Researcher: The target is a PqqD family protein from Xanthomonadaceae: MTVTTQSVTLASKVVASDDVLMQAVGDEVVLLDLASERYFGLDPVGTRIWELLPEREDLAAIHLALCDEFAAEPSRIEQDLLSLVQTLSEAGLVKVA

The starting nanobody is: QVQLVESGGGVVQPGRSLRLSCAASGFTGVRLSWGWYRQAPGKQRELVASILELIDRKNYADSVKGRFTISRDNSKNTMYLQMNSLKPEDTAVYYCARGILEYVNSPDEYDYWGQGTQVTVSS

Backbone model:
Amino acid sequence: MTVTTQSVTLASKVVASDDVLMQAVGDEVVLLDLASERYFGLDPVGTRIWELLPEREDLAAIHLALCDEFAAEPSRIEQDLLSLVQTLSEAGLVKVA
Amino acid sequence: QVQLVESGGGVVQPGRSLRLSCAASGFTGVRLSWGWYRQAPGKQRELVASILELIDRKNYADSVKGRFTISRDNSKNTMYLQMNSLKPEDTAVYYCARGILEYVNSPDEYDYWGQGTQVTVSS
């Protein structure tokens, strides 16, 4: 499980870690990290961000998509996105390039 | 950034009740487990009660079963610990904690901690 030493920025590219399985539970997802055998739940906003990871090139593109989908201020959305990605990276659920 | 603030601690006589609160702030995007831990002087921190949010499962230490109740209010993003029939051995600093794991067995697996609130049960 890798914890990045770099700050996560909007230029970062983020992909799911290789051994993470996703299971939908209603409108949310549960992630299973096969390497550690740990379970992680995502709330609705976190679920949406997870869904965007394979669909967008970098966090800037994800940020733009979130701004189109949510009424919050773009700077707040950026802060929340970067914080979530940092949390997922520290838990070993994503890789940040 | 997630932050946790405990409140409700104090000094009470044996047999009385206290209700601890833990207000959480900050967005995470993940479902978090909730936990109350306590640490008495000279002892290791121990689990008192927890909620596994995804499966809505509550767990209690044997020493507090039947006396303590953990609960939460989603509208306030706040966890509570109702402590009834308090005993001198309940004296400790109580910490609220949250982890991104739905199954957390030890303090080193919790990601966010409060500063603690003192509970003292004495005559």

How does it sit on the target?

Modeller: It has no reliable placement, so its contacts are unknown. All structures and binding effects here are computed predictions, not measurements. Numbering runs sequentially along each chain, not by an antibody scheme, and residues are the binder's unless I call them the target's.

Researcher: With F27Y/G29H in CDR1, does the binder become less sticky?

Modeller: No, it is predicted to be about equally sticky, so the starting design stays. Y27 grazes target D80, while H29 hydrogen-bonds to target D43 and D80 and rests against target V45 and G46. These contacts don't explain the lack of gain.

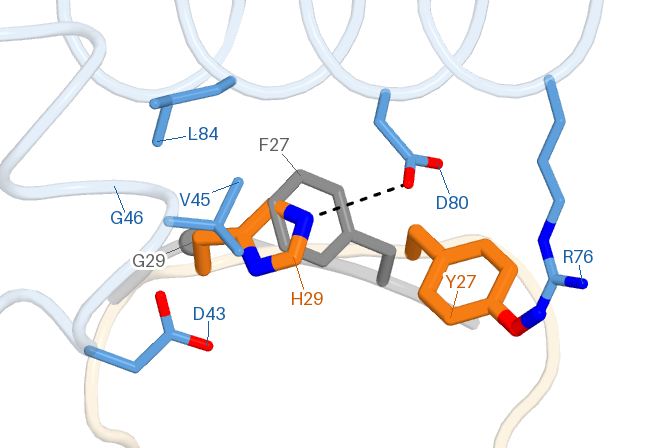
F27Y/G29H near target D43, V45 and D80, with old side chains gray, new ones orange and target residues blue. Throughout, dashed lines are the polar contacts of just the one model drawn; the description keeps to bonds found in a majority of the models.

Researcher: Is R31F/I100W, putting aromatic rings in CDR1 and CDR3, bad news for binding?

Modeller: Yes, predicted binding suffers. The binder still finds no clear position, so no contacts explain the loss.

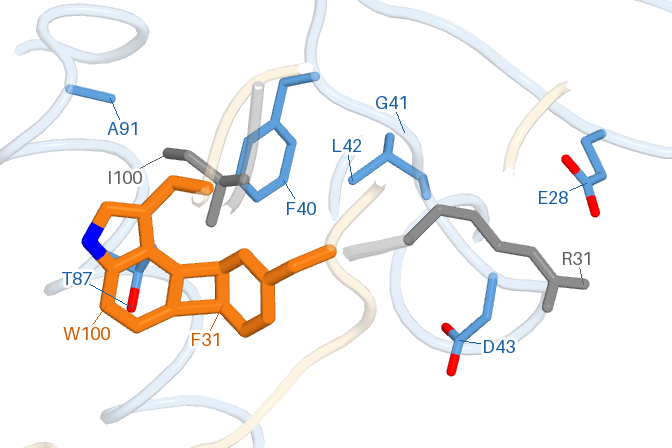
R31F/I100W near target F40, G41 and T87.

Researcher: What is the net effect of G29E/I100L/L101F/E102Q, which adds an acid to CDR1 and removes one from CDR3?

Modeller: A net loss in predicted binding. The placement remains uncertain, and no single substitution can be blamed.

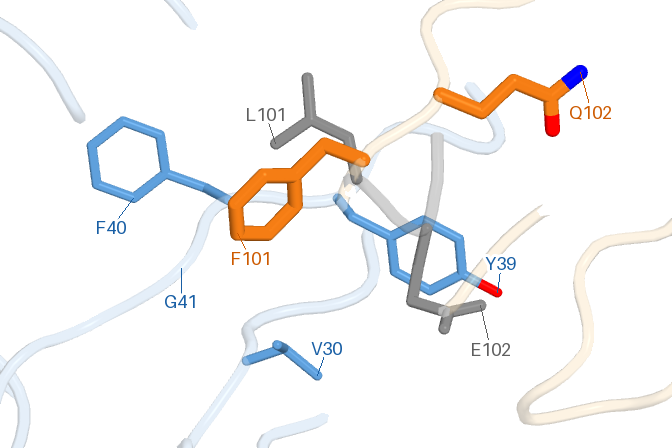
L101F/E102Q near target Y39 and F40, with the old binder overlaid on the new pose.

Researcher: Does G29D/L101T, which makes both loops more polar, leave the binder less sticky?

Modeller: Yes, it is modelled as less sticky than the start. Without a dependable pose, the cause is unclear.

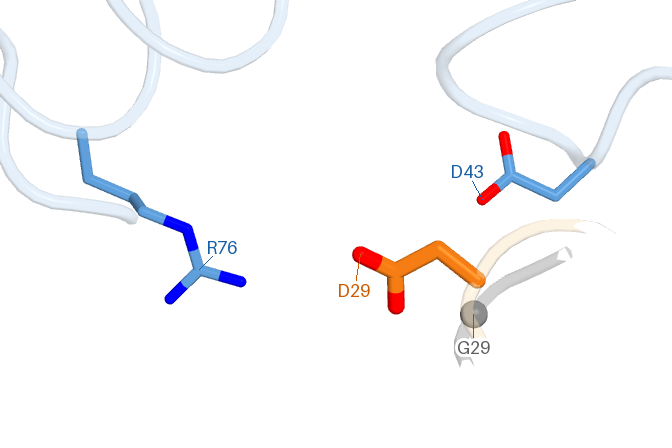
G29D near target D43 and R76, with the old binder overlaid on the new pose.

Researcher: Is G29H/R31I, both in CDR1, bad news?

Modeller: No, good news: predicted binding rises, and this becomes the best design so far. H29 pairs its backbone with that of target D43, makes a further hydrogen bond to it, and touches target V45 and D80. I31 forms a backbone hydrogen bond with target G41 and lies against target L42. Histidine probably suits this acidic patch, while β-branched isoleucine favors the extended shape needed alongside a strand. Neither substitution is tested alone.

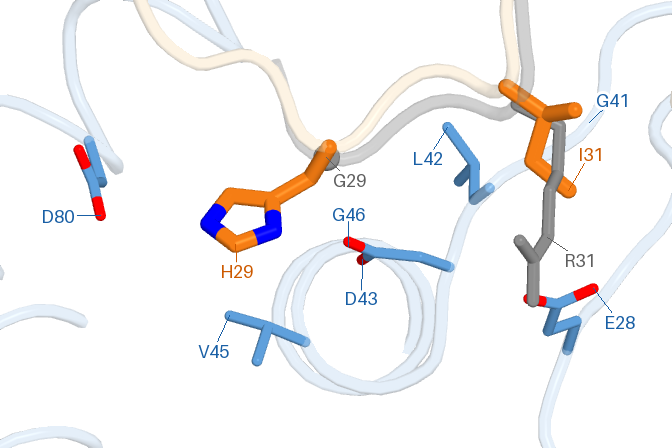
G29H/R31I near target G41, L42, D43 and D80.

Researcher: In that design, F27 leans on target D80 and H29 bonds to target D43. What is the net effect of F27H/H29T?

Modeller: A large net loss in predicted binding, with no trustworthy pose. Threonine may be too short to span target D43 and D80, though losing the phenylalanine could also matter.

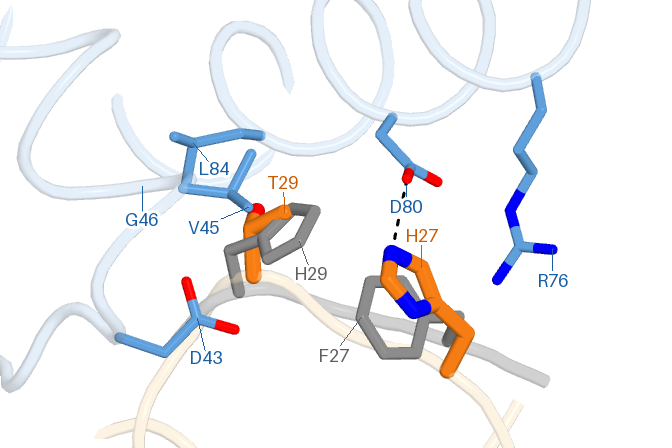
F27H/H29T near target D43, V45 and D80.

Researcher: H29G/L101E replaces that same histidine and a leucine that skims target Y39 and F40. Is the binder less sticky?

Modeller: Yes, far less sticky in the prediction, and its placement becomes uncertain. Glycine offers no side chain and probably loosens CDR1, while glutamate may be a poor neighbor for those aromatic rings.

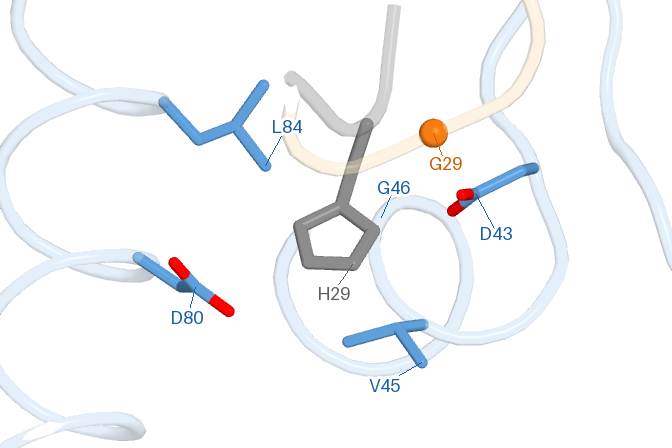
H29G near target D43 and D80, with the variant overlaid on the earlier pose.

Researcher: Is H29F/Y103W bad news? H29 sits by target D43, V45 and D80, and Y103 rests on target Y39.

Modeller: Yes, predicted binding suffers badly, and no clear pose remains. Phenylalanine keeps a ring but lacks histidine's hydrogen-bonding nitrogens, suggesting that a ring alone is insufficient. The bulkier tryptophan may share the blame.

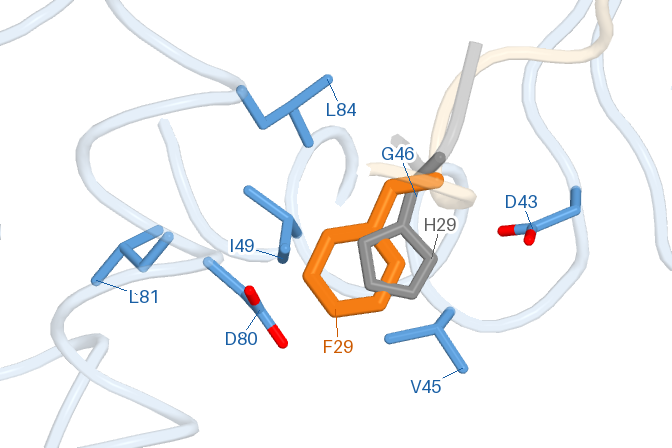
H29F near target D43, V45 and D80.

Researcher: In CDR3, E102 touches target R38 and Y103 touches target Y39. What is the net effect of E102L/Y103F?

Modeller: A net gain in predicted binding, so both substitutions carry forward. L102 nestles against target V30, Y39, F40 and G41, and makes a backbone hydrogen bond with target Y39. F103 keeps the contact with that tyrosine, while F27 leaves target D80. Leucine plausibly suits this largely nonpolar surface better than glutamate, and the hydroxyl at 103 seems dispensable.

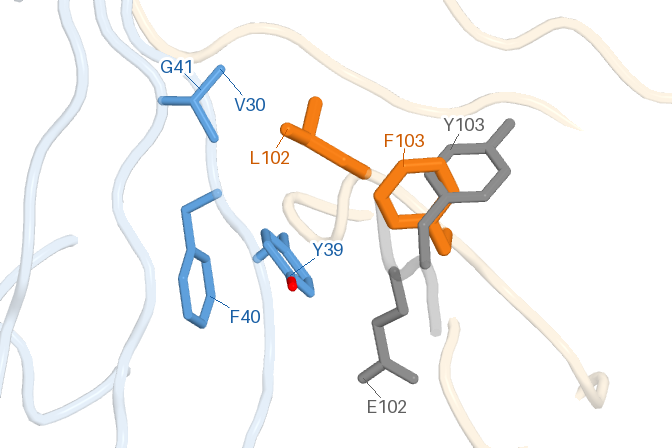
E102L/Y103F near target V30, Y39 and F40, with the old binder overlaid on the new pose.

Researcher: The binder's V30 only brushes target G41, L42, L84 and T87, and N105 has no lasting contact. Does V30I/N105R make it less sticky?

Modeller: No, it is predicted to be stickier, and becomes the best design so far. I30 settles against L84 and T87 on a target helix, where its extra carbon may fill a gap. R105 has no consistent partner here, so its contribution is unclear.

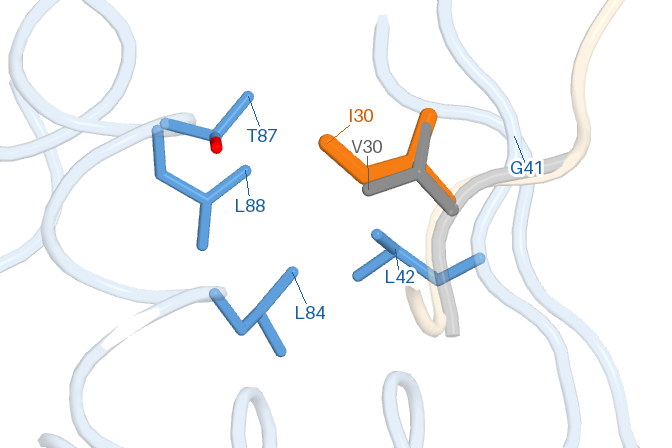
V30I near target L42, L84 and T87.

Researcher: Is I31V/L54Y/I100V/L102F bad news? I31 meets target E28 and G41 through D43, and L54 in CDR2 grazes target E28 and V30. I100 touches target F40 and T87, and L102 lies along target Y39 through G41.

Modeller: Yes, modelled binding suffers greatly, and the pose is no longer reliable. Shrinking the isoleucines while enlarging the leucines may spoil a close fit, but their effects can't be separated.

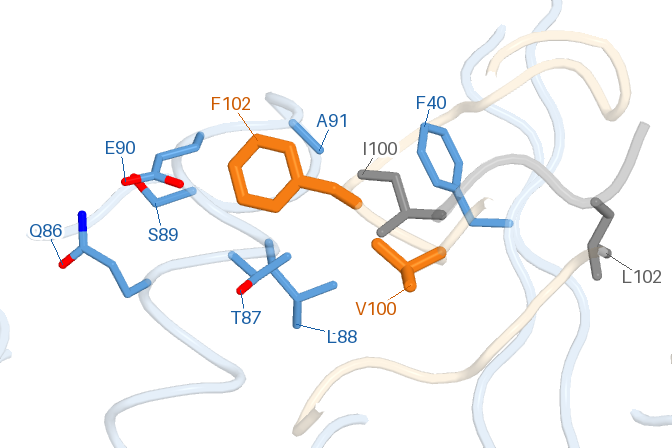
I100V/L102F near target F40, T87 and A91, with the variant overlaid on the earlier pose.

Researcher: K58T/V104P/S106G/D108E changes CDR2 and CDR3 residues that have no regular contact with the target. What is the net effect?

Modeller: A net gain in predicted binding, and all four are kept. The new residues make no lasting contact either, and I31 loses touch with target E28, so their contacts don't explain it. Proline and glycine might help CDR3 adopt a suitable bend.

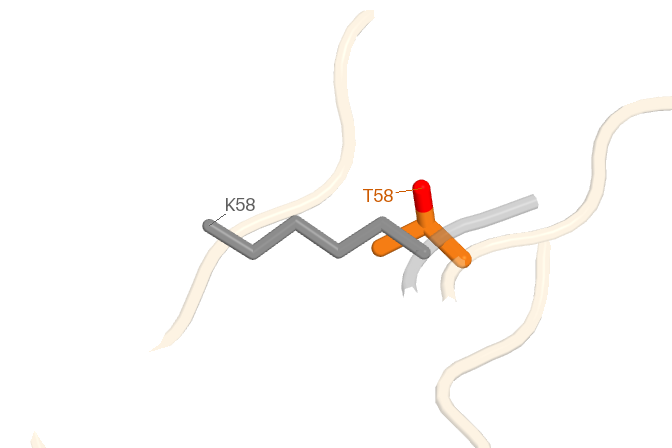
K58T, with no target residue close enough to be drawn.

Researcher: I31 now lies against target G41 and L42, and L101 against target R38 and F40. Does I31F/L101E make the binder less sticky?

Modeller: Yes, it is expected to be less sticky. F31 keeps the backbone bond and also reaches target E28 and D43, while E101 forms a salt bridge with target R38. But E101 gives up target F40, and I30 shifts from target L84 and T87 to target L42. The lost nonpolar packing probably outweighs the new charge pair.

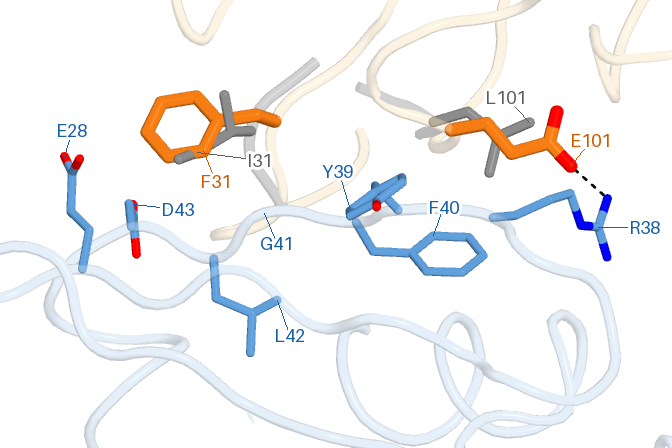
I31F/L101E near target E28, R38, F40 and G41.

Researcher: Is H29Y/I31Y/L102F/R105Y bad news? H29, I31 and L102 make backbone bonds to target D43, G41 and Y39 respectively, and R105 sits near the similarly charged target R38.

Modeller: Yes, predicted binding falls steeply, with no dependable placement. Larger rings may crowd the backbone pairing, outweighing any relief of charge repulsion.

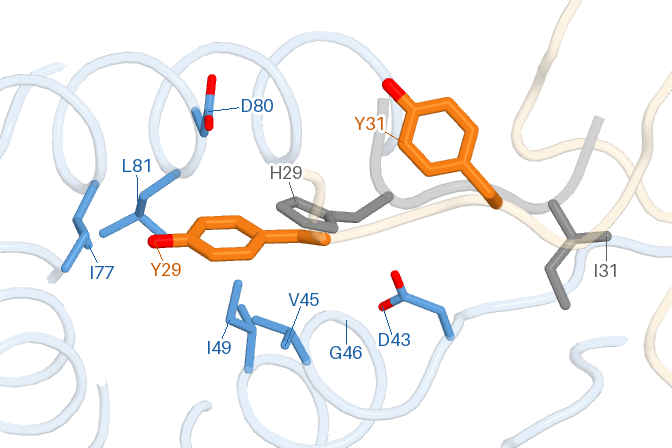
H29Y/I31Y near target D43, V45 and D80.

Researcher: What is the net effect of I31F/I100T/L101E/R105E? I31 touches target G41 and L42, I100 spans target F40 and T87, and both L101 and R105 are near target R38.

Modeller: A large net loss in computed binding. F31 again spreads to target E28 and D43, and E101 pairs with target R38 and hydrogen-bonds to the backbone of target Y39. However, T100 misses target T87, L102 leaves target V30, and E109 loses its salt bridge to target R38. Nonpolar packing seems to weaken, and E101 may merely displace an existing charge partner.

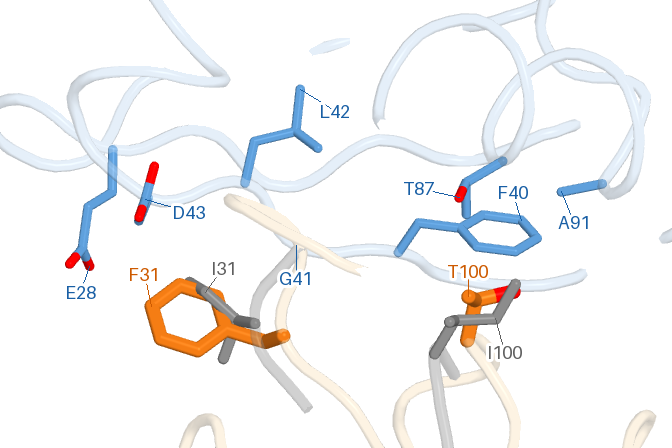
I31F/I100T near target F40, G41 and T87.

Researcher: I31L/I100L swaps those same isoleucines, by target G41 and F40, for their isomer. Is the binder less sticky?

Modeller: Yes, it is predicted to be far less sticky. Both leucines keep the earlier partners, and L31 adds target E28 and D43, although L54 loses target V30. That hardly explains so large a drop. Isoleucine's β-branch may help hold the loops in shape.

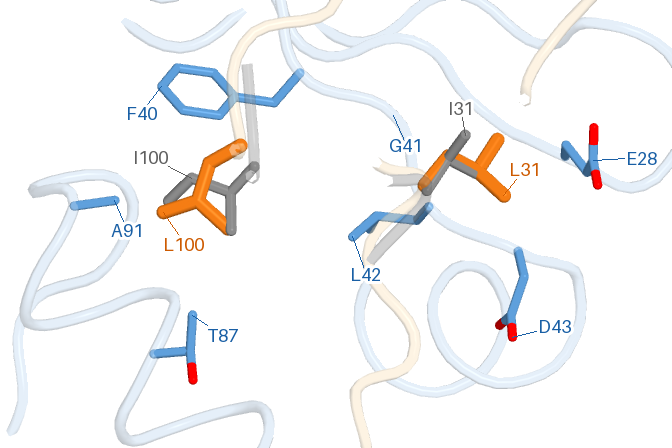
I31L/I100L near target F40, G41, L42 and T87.

Researcher: F27 only skims target D43 and R76, and G99 has no consistent partner. Is F27E/G99S bad news?

Modeller: No, good news: predicted binding rises, making this the best design so far. The contacts give no clear reason, since E27 sits near the similarly negative target D43 and S99 makes no lasting contact. I31 regains target E28, while L54 loses target V30. Serine might steady the base of CDR3.

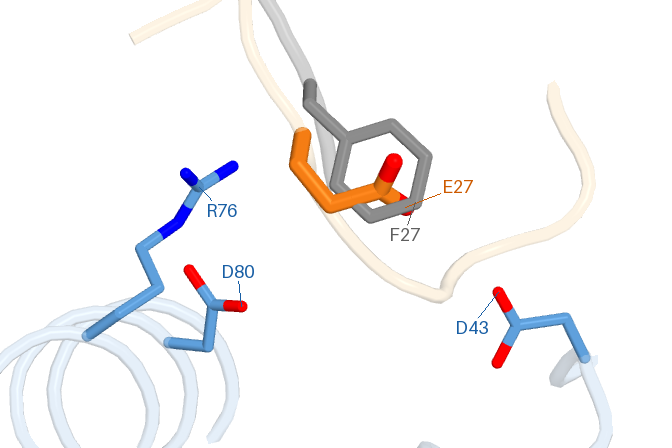
F27E near target D43, R76 and D80.

Researcher: What is the net effect of E27I/I31L/L102I/R105N? E27 is near target D43, I31 and L102 pair with target G41 and Y39, and R105 now hydrogen-bonds to the backbone of target E37.

Modeller: A large net loss in predicted binding, and the placement turns uncertain. Altered branching at 31 and 102 may disturb the backbone pairing, and asparagine may fall short of target E37, but no substitution is isolated.

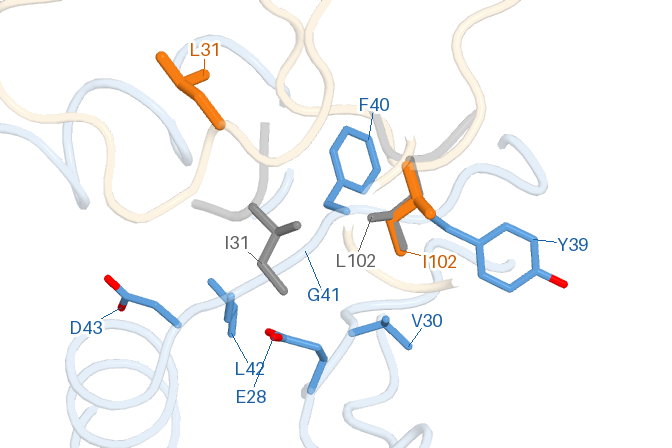
I31L/L102I near target V30, Y39 and G41.

Researcher: Which design is best overall?

Modeller: The one carrying F27E/G29H/V30I/R31I/K58T/G99S/E102L/Y103F/V104P/N105R/S106G/D108E. It has a confidently modelled interface and is predicted to bind far better than the start.

Its sequence is: QVQLVESGGGVVQPGRSLRLSCAASGETHIILSWGWYRQAPGKQRELVASILELIDRTNYADSVKGRFTISRDNSKNTMYLQMNSLKPEDTAVYYCARSILLFPRGPEEYDYWGQGTQVTVSS

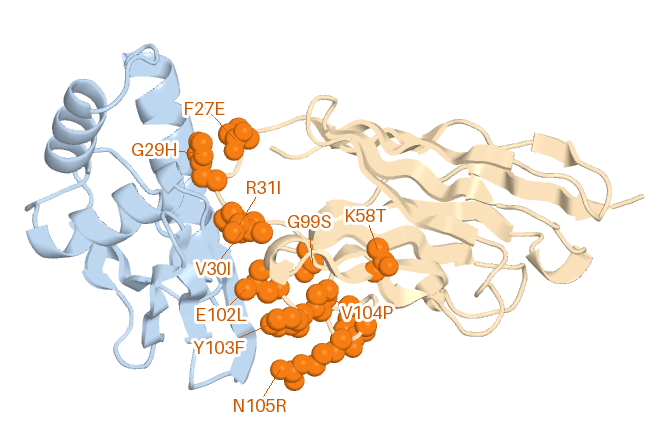
The whole final complex, with the target pale blue, the binder pale orange and side chains that differ from the start as orange spheres.

Researcher: What does this target want from a binder?

Modeller: The predictions favor backbone pairing along target Y39, G41 and D43, supplied by L102, I31 and H29. They favor histidine at 29, which can hydrogen-bond to the acidic target D43 and D80, isoleucine at 31 and leucine at 102.

Around that core, they favor closely fitting nonpolar side chains: I30 on target L84 and T87, I100 and L101 by target F40, and F103 on target Y39. R105 and E109 add polar links to target E37 and R38.

They disfavor variants that replace H29, put aromatic rings at 31 or 102, make 101 polar, or change I31 and I100, even to leucine. Those substitutions all come in combinations, so individual blame is uncertain. An added salt bridge does not appear to make up for lost nonpolar fit.